A phenylalanine projects from a helix of the target, a CBS domain-containing protein from Nitrososphaeria. With nearby valines it forms a nonpolar patch, bordered by polar and charged side chains.

The target sequence is: MLPEIKDIARKRKFLGLTQTELARLAGVSQSLIAKIEAGKTETSYSKAKAIFDTLERLRLKGTKRASDVMVKDIISVSSDDTVERAVNLMNEHAISQMPVFEKGAIVGSISERILVKLVSNGHSFQKLLKGKVRDVMNDSFPTVAEDTPLELLSSLLNFYPAVLVTRKDKLMGLVTRSDLLRPQYS

The starting design is a 66-residue minibinder: MNELEKFIKEAYDKNKKLLENNEEARRVVRNYLEKAREAKPSEWKEIEEEFLFLLKMFLRQKREEQ

This is the structural model for those sequences.
């Protein structure tokens, strides 16, 4: 069902937008928004579409949850694995970090960056490779529930490269900063 | 400068555009040039393999940031 132009004001107000803000986001003039909402003009199909597409995009952003965007196929290692195994998995799967498990529980994270930092500071790479993941791993990525709003998830990803999605302490998925920061379409 | 030092320097120079603004990459190159300078020839293969592995990580990290 196509949206009706009379609904623009209601949808805008529900999202908490001023006419000026909607105009900016939709790429139209504020005066056009004001005239449409007052019932004083018809608009072209392309401008109406731009306005409704903007309203729908923002509405969907407010309704999406972590489970709607997470990646379920998560590559991981045990805290008892060698660092070499973790590096091999990261190379094989073209990933830069992954969660670390111990006895079915998430206990940390390991990354190429922590290894590079340690070698840059003078640690022996061969000794690191032969060591255990637990001895070099970082703290776990933050965890959220499956029903966590995408807005909150996006805010966490400003501070963390990844966020884990769990259900009753079981890992259900992962959302990376890179995936959310990379535009799907500009 | 020995042959391992030449190899490390050439590998850095081939990738300089991607690495020159990465402080950690420059530190690793400097550290491995020093290791190569002080190493016995019997140690060169191990040092070369370590350097190439770290270089690959830097190049992959740069690509993923794009």
């Amino acid at each position: 069902m196509l949206p009706e132009i009379k609904d623009i004001a209601r949808k805008r107000k529900f999202l908490g937008l001023t006419q000026t803000e909607l105009a900016r986001l939709a790429g139209v003039s504020q005066s056009l928004i004001a005239k449409i909402e007052a019932g004083k003009t018809e608009t072209s199909y392309s401008k109406a579409k731009a306005i409704f597409d903007t309203l729908e995009r923002l509405r969907l952003k407010g309704t999406k949850r972590a489970s709607d965007v997470m990646v379920k196929d998560i590559i991981s290692v045990s805290s008892d694995d060698t660092v070499e195994r973790a590096v091999n998995l990261m190379n094989e799967h073209a990933i830069s970090q992954m969660p670390v498990f111990e006895k079915g529980a998430i206990v940390g994270s390991i990354s190429e960056r922590i290894l590079v930092k340690l070698v840059s500071n003078g640690h022996s790479f061969q000794k690191l490779l032969k060591g255990k993941v637990r001895d070099v791993m970082n703290d776990s990525f933050p965890t959220v529930a499956e029903d966590t709003p995408l807005e909150l998830l996006s805010s966490l990803l400003n501070f963390y490269p990844a966020v884990l999605v769990t259900r009753k302490d079981k890992l259900m998925g992962l959302v990376t900063r890179s995936d959310l920061l990379r535009p799907q379409y500009s | 400068m020995n042959e391992l030092e030449k190899f490390i320097k050439e590998a850095y120079d081939k990738n300089k555009k991607l690495l020159e603004n990465n402080e950690e990459a420059r530190r690793v190159v400097r550290n491995y040039l020093e290791k190569a300078r002080e190493a016995k020839p019997s140690e060169w293969k191990e040092i070369e393999e370590e350097f190439l592995f770290l270089l690959k990580m830097f190049l992959r990290q740069k690509r993923e940031e794009q």

The binder's third helix lies across the target's Phe125, Val87, Val116 and Val119, while its second helix meets the region around target Ser120. All structures and outcomes here are computed rather than measured, so every statement about binding is a prediction from a modeled interface. Each candidate is made from the best design so far, called the reference, and compared with it.

## Candidate 1: E50L and F53V

Two changes fall in the third helix, where Glu50 rests against the target's Phe125 and Gln126, and Phe53 against its Val87 and Phe125. Together they are predicted to weaken binding. The candidate cannot be placed reliably on the target. Valine may be too short, or the glutamate may be missed, but the pair does not separate these possibilities.

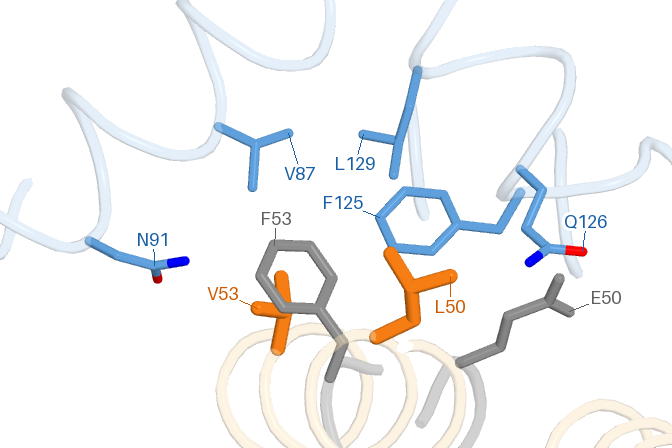
E50L and F53V near target Val87, Phe125 and Gln126, with old side chains gray, new ones orange and target residues blue. Dashes in these pictures mark polar contacts in a single prediction; the description keeps to bonds found in a majority of the models.

## Candidate 2: L54W

L54W enlarges a third-helix leucine seated against the target's Val119 and Phe125. Binding is predicted to weaken, and no dependable bound arrangement emerges. Tryptophan is also hydrophobic, so the likely difficulty is fitting its rigid rings into the space leucine occupies.

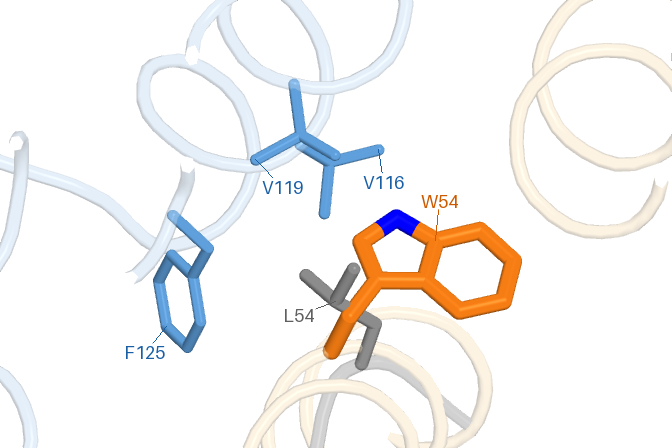
L54W beside target Val116, Val119 and Phe125.

## Candidate 3: M57K

The binder's Met57 touches target Val87, Glu112 and Val116, and M57K substitutes a similarly long but charged chain. This is predicted to weaken binding, leaving the binder's placement uncertain. Lysine could in principle pair with Glu112, but burying its charge between valines probably costs more than that pairing returns.

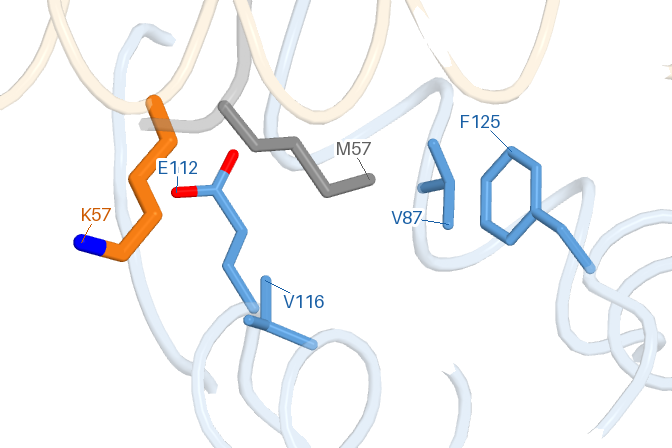
M57K among target Val87, Glu112, Val116 and Phe125.

## Candidate 4: N31I and E65D

Asn31, in the binder's second helix, only grazes target Val119 and Ser120, while Glu65, at the end of the third, has no consistent partner. Changing them to isoleucine and aspartate is predicted to strengthen binding, and this candidate becomes the reference. Ile31 settles against Ser120, and Asp65 brushes target Arg177. Closer packing at position 31 is a plausible cause, although neither change is tested alone.

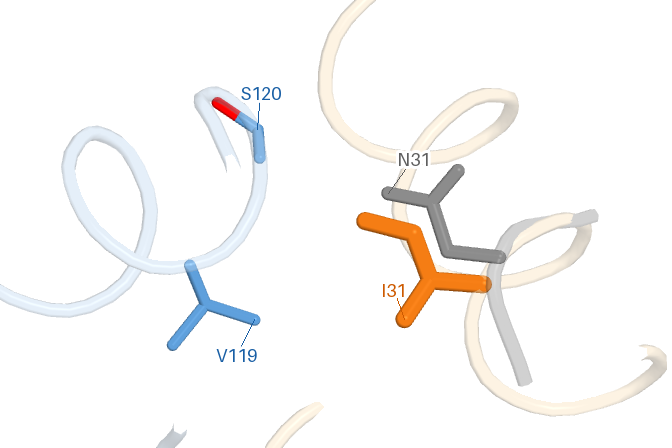
N31I next to target Val119 and Ser120.

## Candidate 5: I31Y

I31Y puts an aromatic ring where the new isoleucine meets target Ser120. The prediction is that binding weakens greatly. No trustworthy complex is obtained, but a reasonable inference is that the second helix lies too close to the target here to accommodate tyrosine.

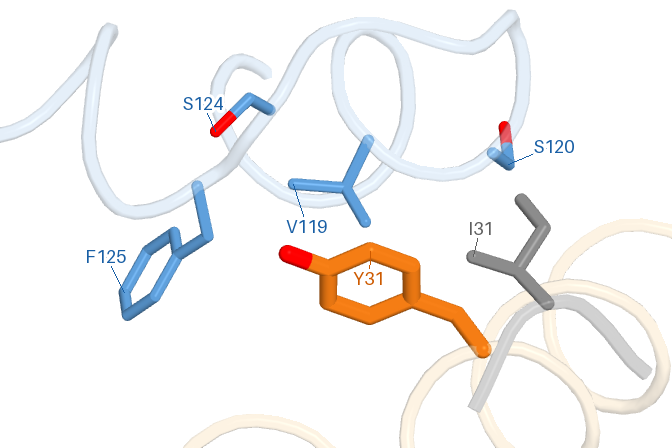
I31Y with target Val119, Ser120, Ser124 and Phe125.

## Candidate 6: Y32Q and F53I

This candidate replaces two binder aromatics: Tyr32, which skims target Val119 and Phe125, and Phe53, which in the reference contacts Val87, Asn91 and Phe125. Predicted binding is essentially unchanged, and neither change is kept. Gln32 makes no lasting contact, and Ile53 retains only Phe125. Elsewhere, binder Arg60 reaches target Ala94, while binder Glu24 loses its salt bridge to target Arg113. Neither ring appears indispensable, though opposing effects could cancel.

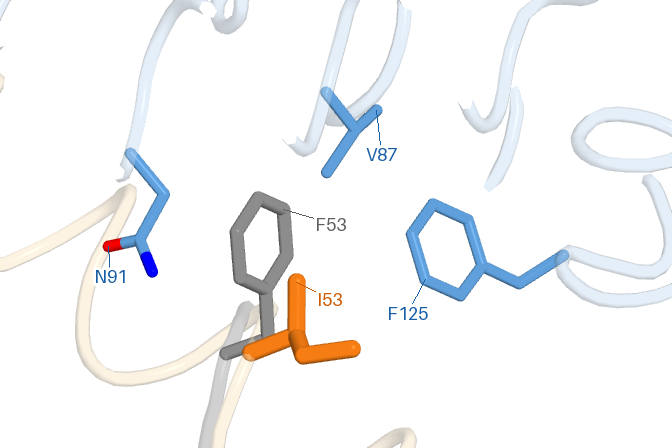
F53I facing target Val87, Asn91 and Phe125.

## Candidate 7: Y32H

Y32H exchanges the same tyrosine, at the fringe of target Val119 and Phe125, for a smaller, more polar ring. It is predicted to weaken binding, and the bound position becomes unclear. The tyrosine's slight contacts do not explain this, particularly as glutamine is tolerated there alongside F53I.

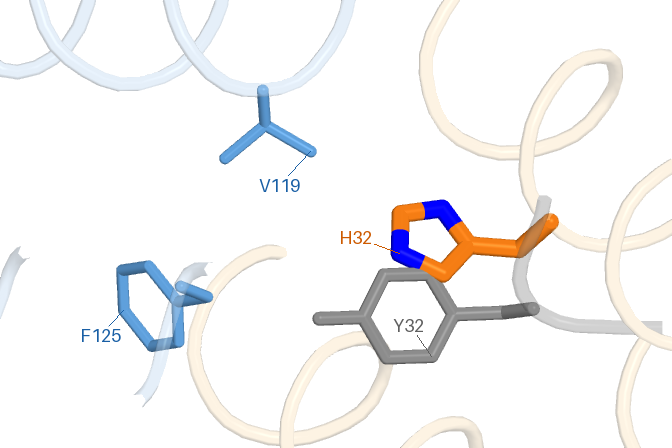
Y32H near target Val119 and Phe125.

## Candidate 8: E46Q

Early in the third helix, Glu46 lies against target Gln126 and hydrogen-bonds to it. Removing its charge with E46Q leaves predicted binding about the same, so the reference stands. Gln46 makes only glancing contact with Gln126, and binder Glu64 shifts its hydrogen bond from target Ser96 to Ser178. The bond at position 46 seems to contribute little, perhaps because water competes for it.

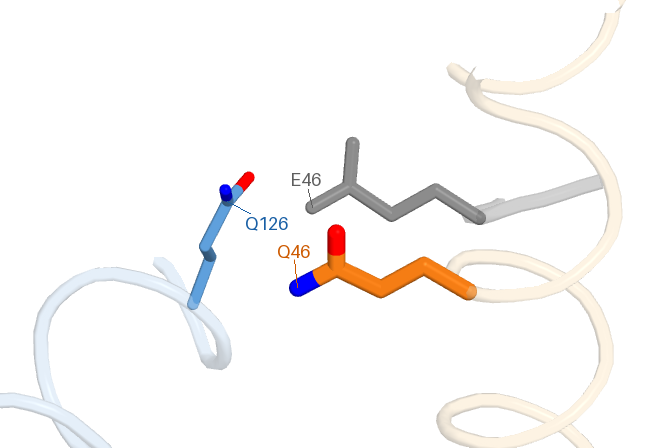
E46Q opposite target Gln126.

## Candidate 9: Q61L

Q61L replaces a third-helix glutamine that scarcely reaches target Arg113. The change is predicted to strengthen binding and is carried forward. Leu61 lies against target Glu112 and Arg113, and binder Met57 gains contact with target Phe125, although the salt bridge from binder Glu24 to Arg113 is lost. Charged residues have nonpolar stems, and leucine probably covers these better than glutamine does.

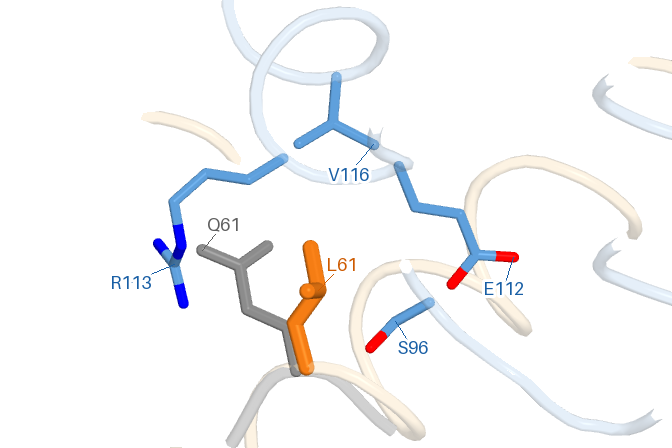
Q61L with target Ser96, Glu112, Arg113 and Val116.

## Candidate 10: F58H

The binder's Phe58 covers target Val116, and F58H makes that ring smaller and polar. Binding is predicted to weaken sharply, with no well-defined complex. Valine offers nothing to histidine's ring nitrogens, which would likely give up water without gaining hydrogen bonds.

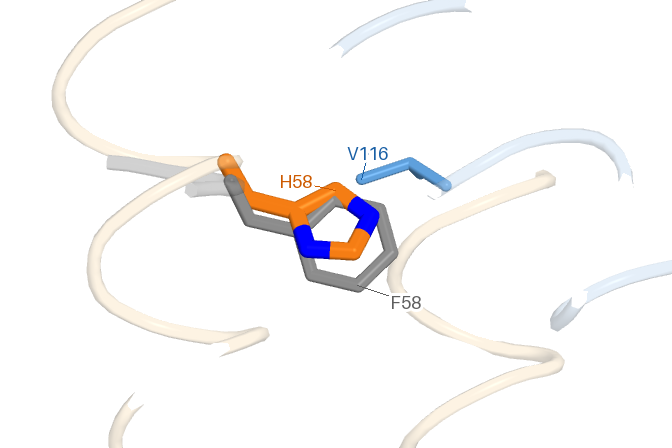
F58H beside target Val116.

## Candidate 11: F53M

In the current reference, Phe53 leans only on target Phe125, and F53M trades its ring for a flexible, unbranched chain. This is predicted to strengthen binding greatly, giving a new reference. Met53 keeps the same partner, and the differences appear elsewhere. Binder Met57 reaches target Leu115, and binder Arg60 hydrogen-bonds to target Asn91 and touches Ala94, while binder Glu50 loses a hydrogen bond to target Gln126. The slimmer side chain may let the third helix seat more closely.

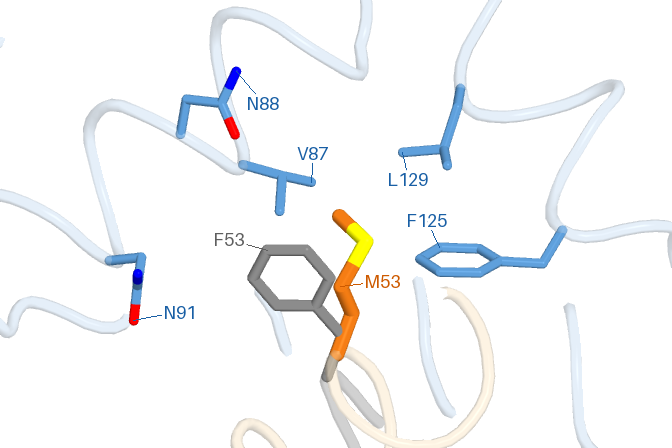
F53M among target Val87, Asn91, Phe125 and Leu129.

## Candidate 12: F58W and R60E

F58W enlarges the ring over target Val116. R60E reverses the charge of an arginine that forms a salt bridge with target Glu112, hydrogen-bonds to Asn91 and lies along the loop of Ala94, Ile95 and Ser96. The combination is predicted to weaken binding severely, and its geometry is unresolved. Repulsion between Glu60 and Glu112 is a likely contributor, but tryptophan's bulk may also matter.

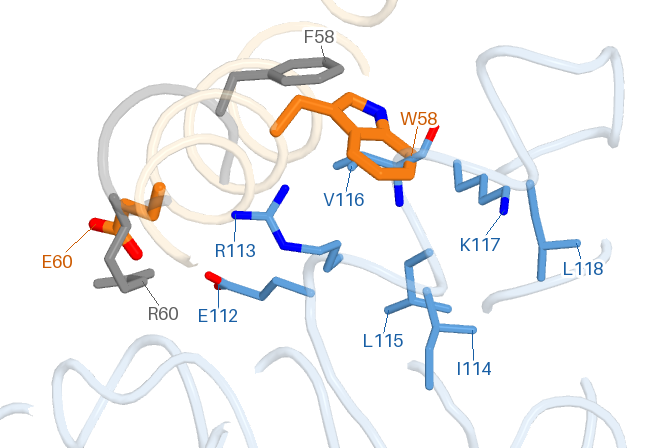
R60E and F58W, overlaid on the reference's pose, near target Glu112, Arg113 and Val116.

## Candidate 13: E50Q

Binder Glu50 sits against target Phe125, and E50Q preserves its shape while removing its charge. A large weakening of binding is predicted, without a reliable bound structure. Contact with the ring does not by itself explain this. Since the candidate containing E50L also fares worse, the carboxylate may matter, possibly through wider electrostatics or the binder's own fold.

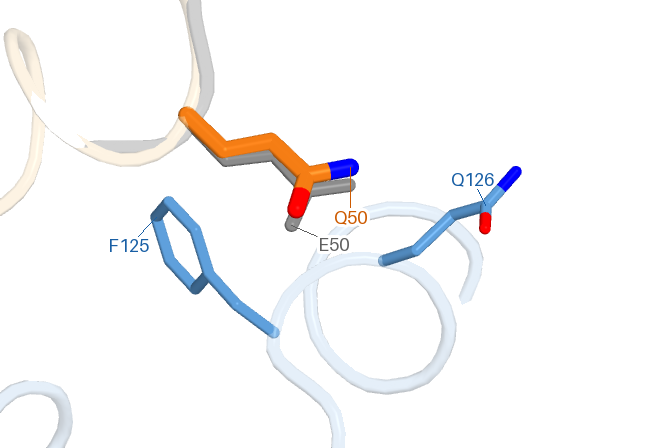
E50Q, superimposed on the reference's pose, beside target Phe125 and Gln126.

## Candidate 14: L61I

L61I moves the branch point of the side chain lying over target Glu112 and Arg113. Predicted binding holds steady, and leucine stays. Ile61 keeps both partners, while binder Arg27 gains packing and a hydrogen bond with target Ser120, and binder Glu50 regains its bond to target Gln126. Either medium-sized aliphatic residue seems to suit this spot.

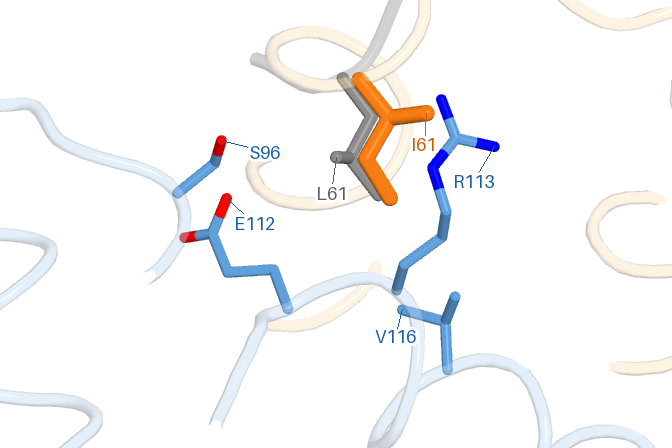
L61I near target Glu112, Arg113 and Val116.

## Candidate 15: M53E

M53E introduces a charge where methionine meets target Phe125. It is predicted to make little difference to binding, and Met53 is retained. Glu53 touches target Val87 and Phe125 and hydrogen-bonds to Asn91, while the bond to target Gln126 passes from binder Glu46 to Glu50. Glutamate shares methionine's unbranched stem, suggesting that shape matters more than hydrophobicity here when a polar tip can find a partner.

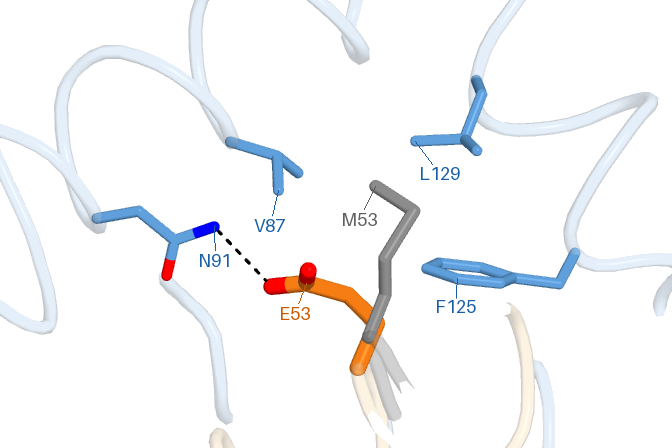
M53E with target Val87, Asn91, Phe125 and Leu129.

## Candidate 16: E64N

Near the binder's C-terminus, Glu64 hydrogen-bonds to Ser96 in a target loop. E64N, which shortens and neutralizes it, is predicted to weaken binding markedly. The binder's position is left in doubt. Asparagine may fall short of the serine or accept its hydrogen bond less well, as length and charge change together.

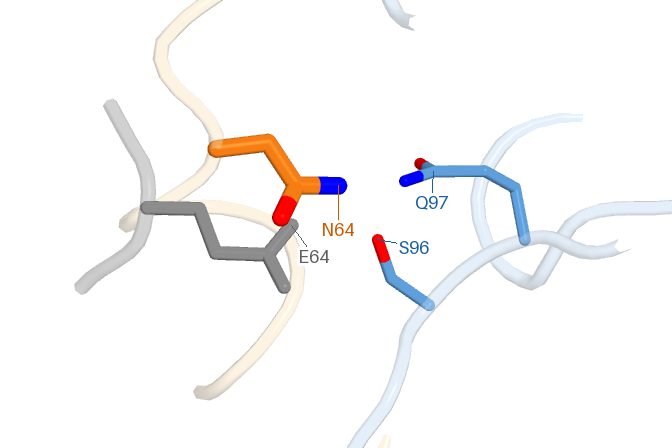
E64N, placed on the reference's pose, near target Ser96 and Gln97.

## Candidate 17: L61W

L61W substitutes a large aromatic residue for the leucine covering target Glu112 and Arg113. Binding is predicted to weaken. Trp61 keeps Arg113 but trades Glu112 for Val116. Binder Arg27 gains packing and a hydrogen bond with target Ser120, and binder Glu50 replaces Glu46 in bonding to target Gln126. The indole probably fits the space beside Glu112 less well than leucine or isoleucine.

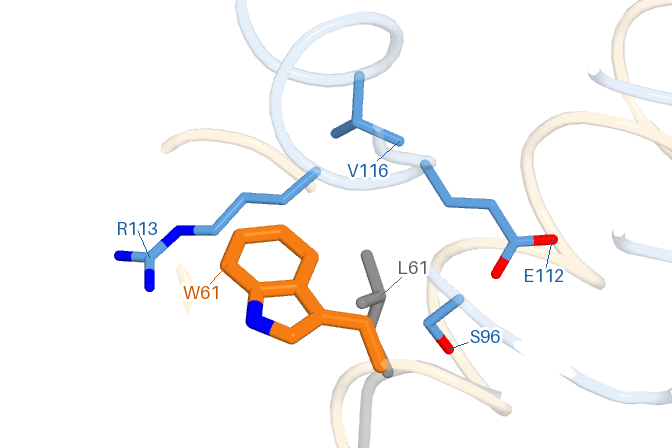
L61W beside target Glu112, Arg113 and Val116.

## The resulting design

Candidate 11 is the best overall. Its accumulated changes, N31I, F53M, Q61L and E65D, are together predicted to strengthen binding greatly over the starting design.

Its sequence is: MNELEKFIKEAYDKNKKLLENNEEARRVVRIYLEKAREAKPSEWKEIEEEFLMLLKMFLRLKREDQ

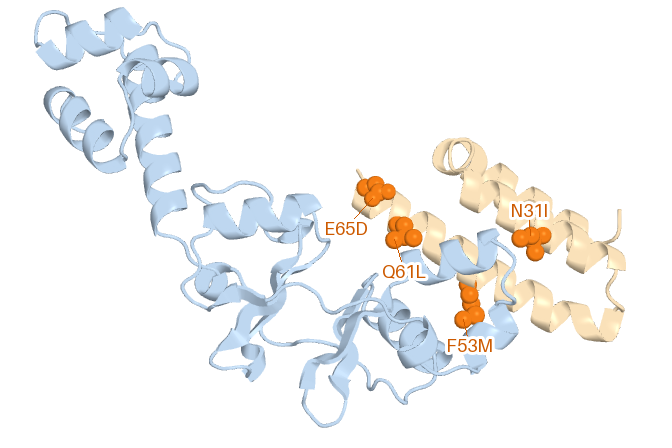
The final complex, with the target pale blue, the binder pale orange and the side chains of N31I, F53M, Q61L and E65D as orange spheres.

## What the target asks of a binder

The predictions favor a helix that lays Leu54, Met57 and Phe58 over the target's valines and Phe125. Beside this core, they favor a flexible, unbranched residue at binder position 53, either methionine or glutamate, and leucine or isoleucine at 61 over target Glu112 and Arg113. In the final model, binder Ile31 meets target Ser120 and binder Asp65 forms a salt bridge with target Arg113, though their separate contributions are unknown.

Among the binder's polar residues, the predictions favor keeping Glu50 beside target Phe125 and Glu64 at target Ser96, and probably Arg60 opposite target Glu112, whereas position 46 tolerates glutamine. They disfavor large aromatics at 31, 54 and 61, lysine at 57, histidine at 32 or 58, and loss of the glutamates at 50 and 64.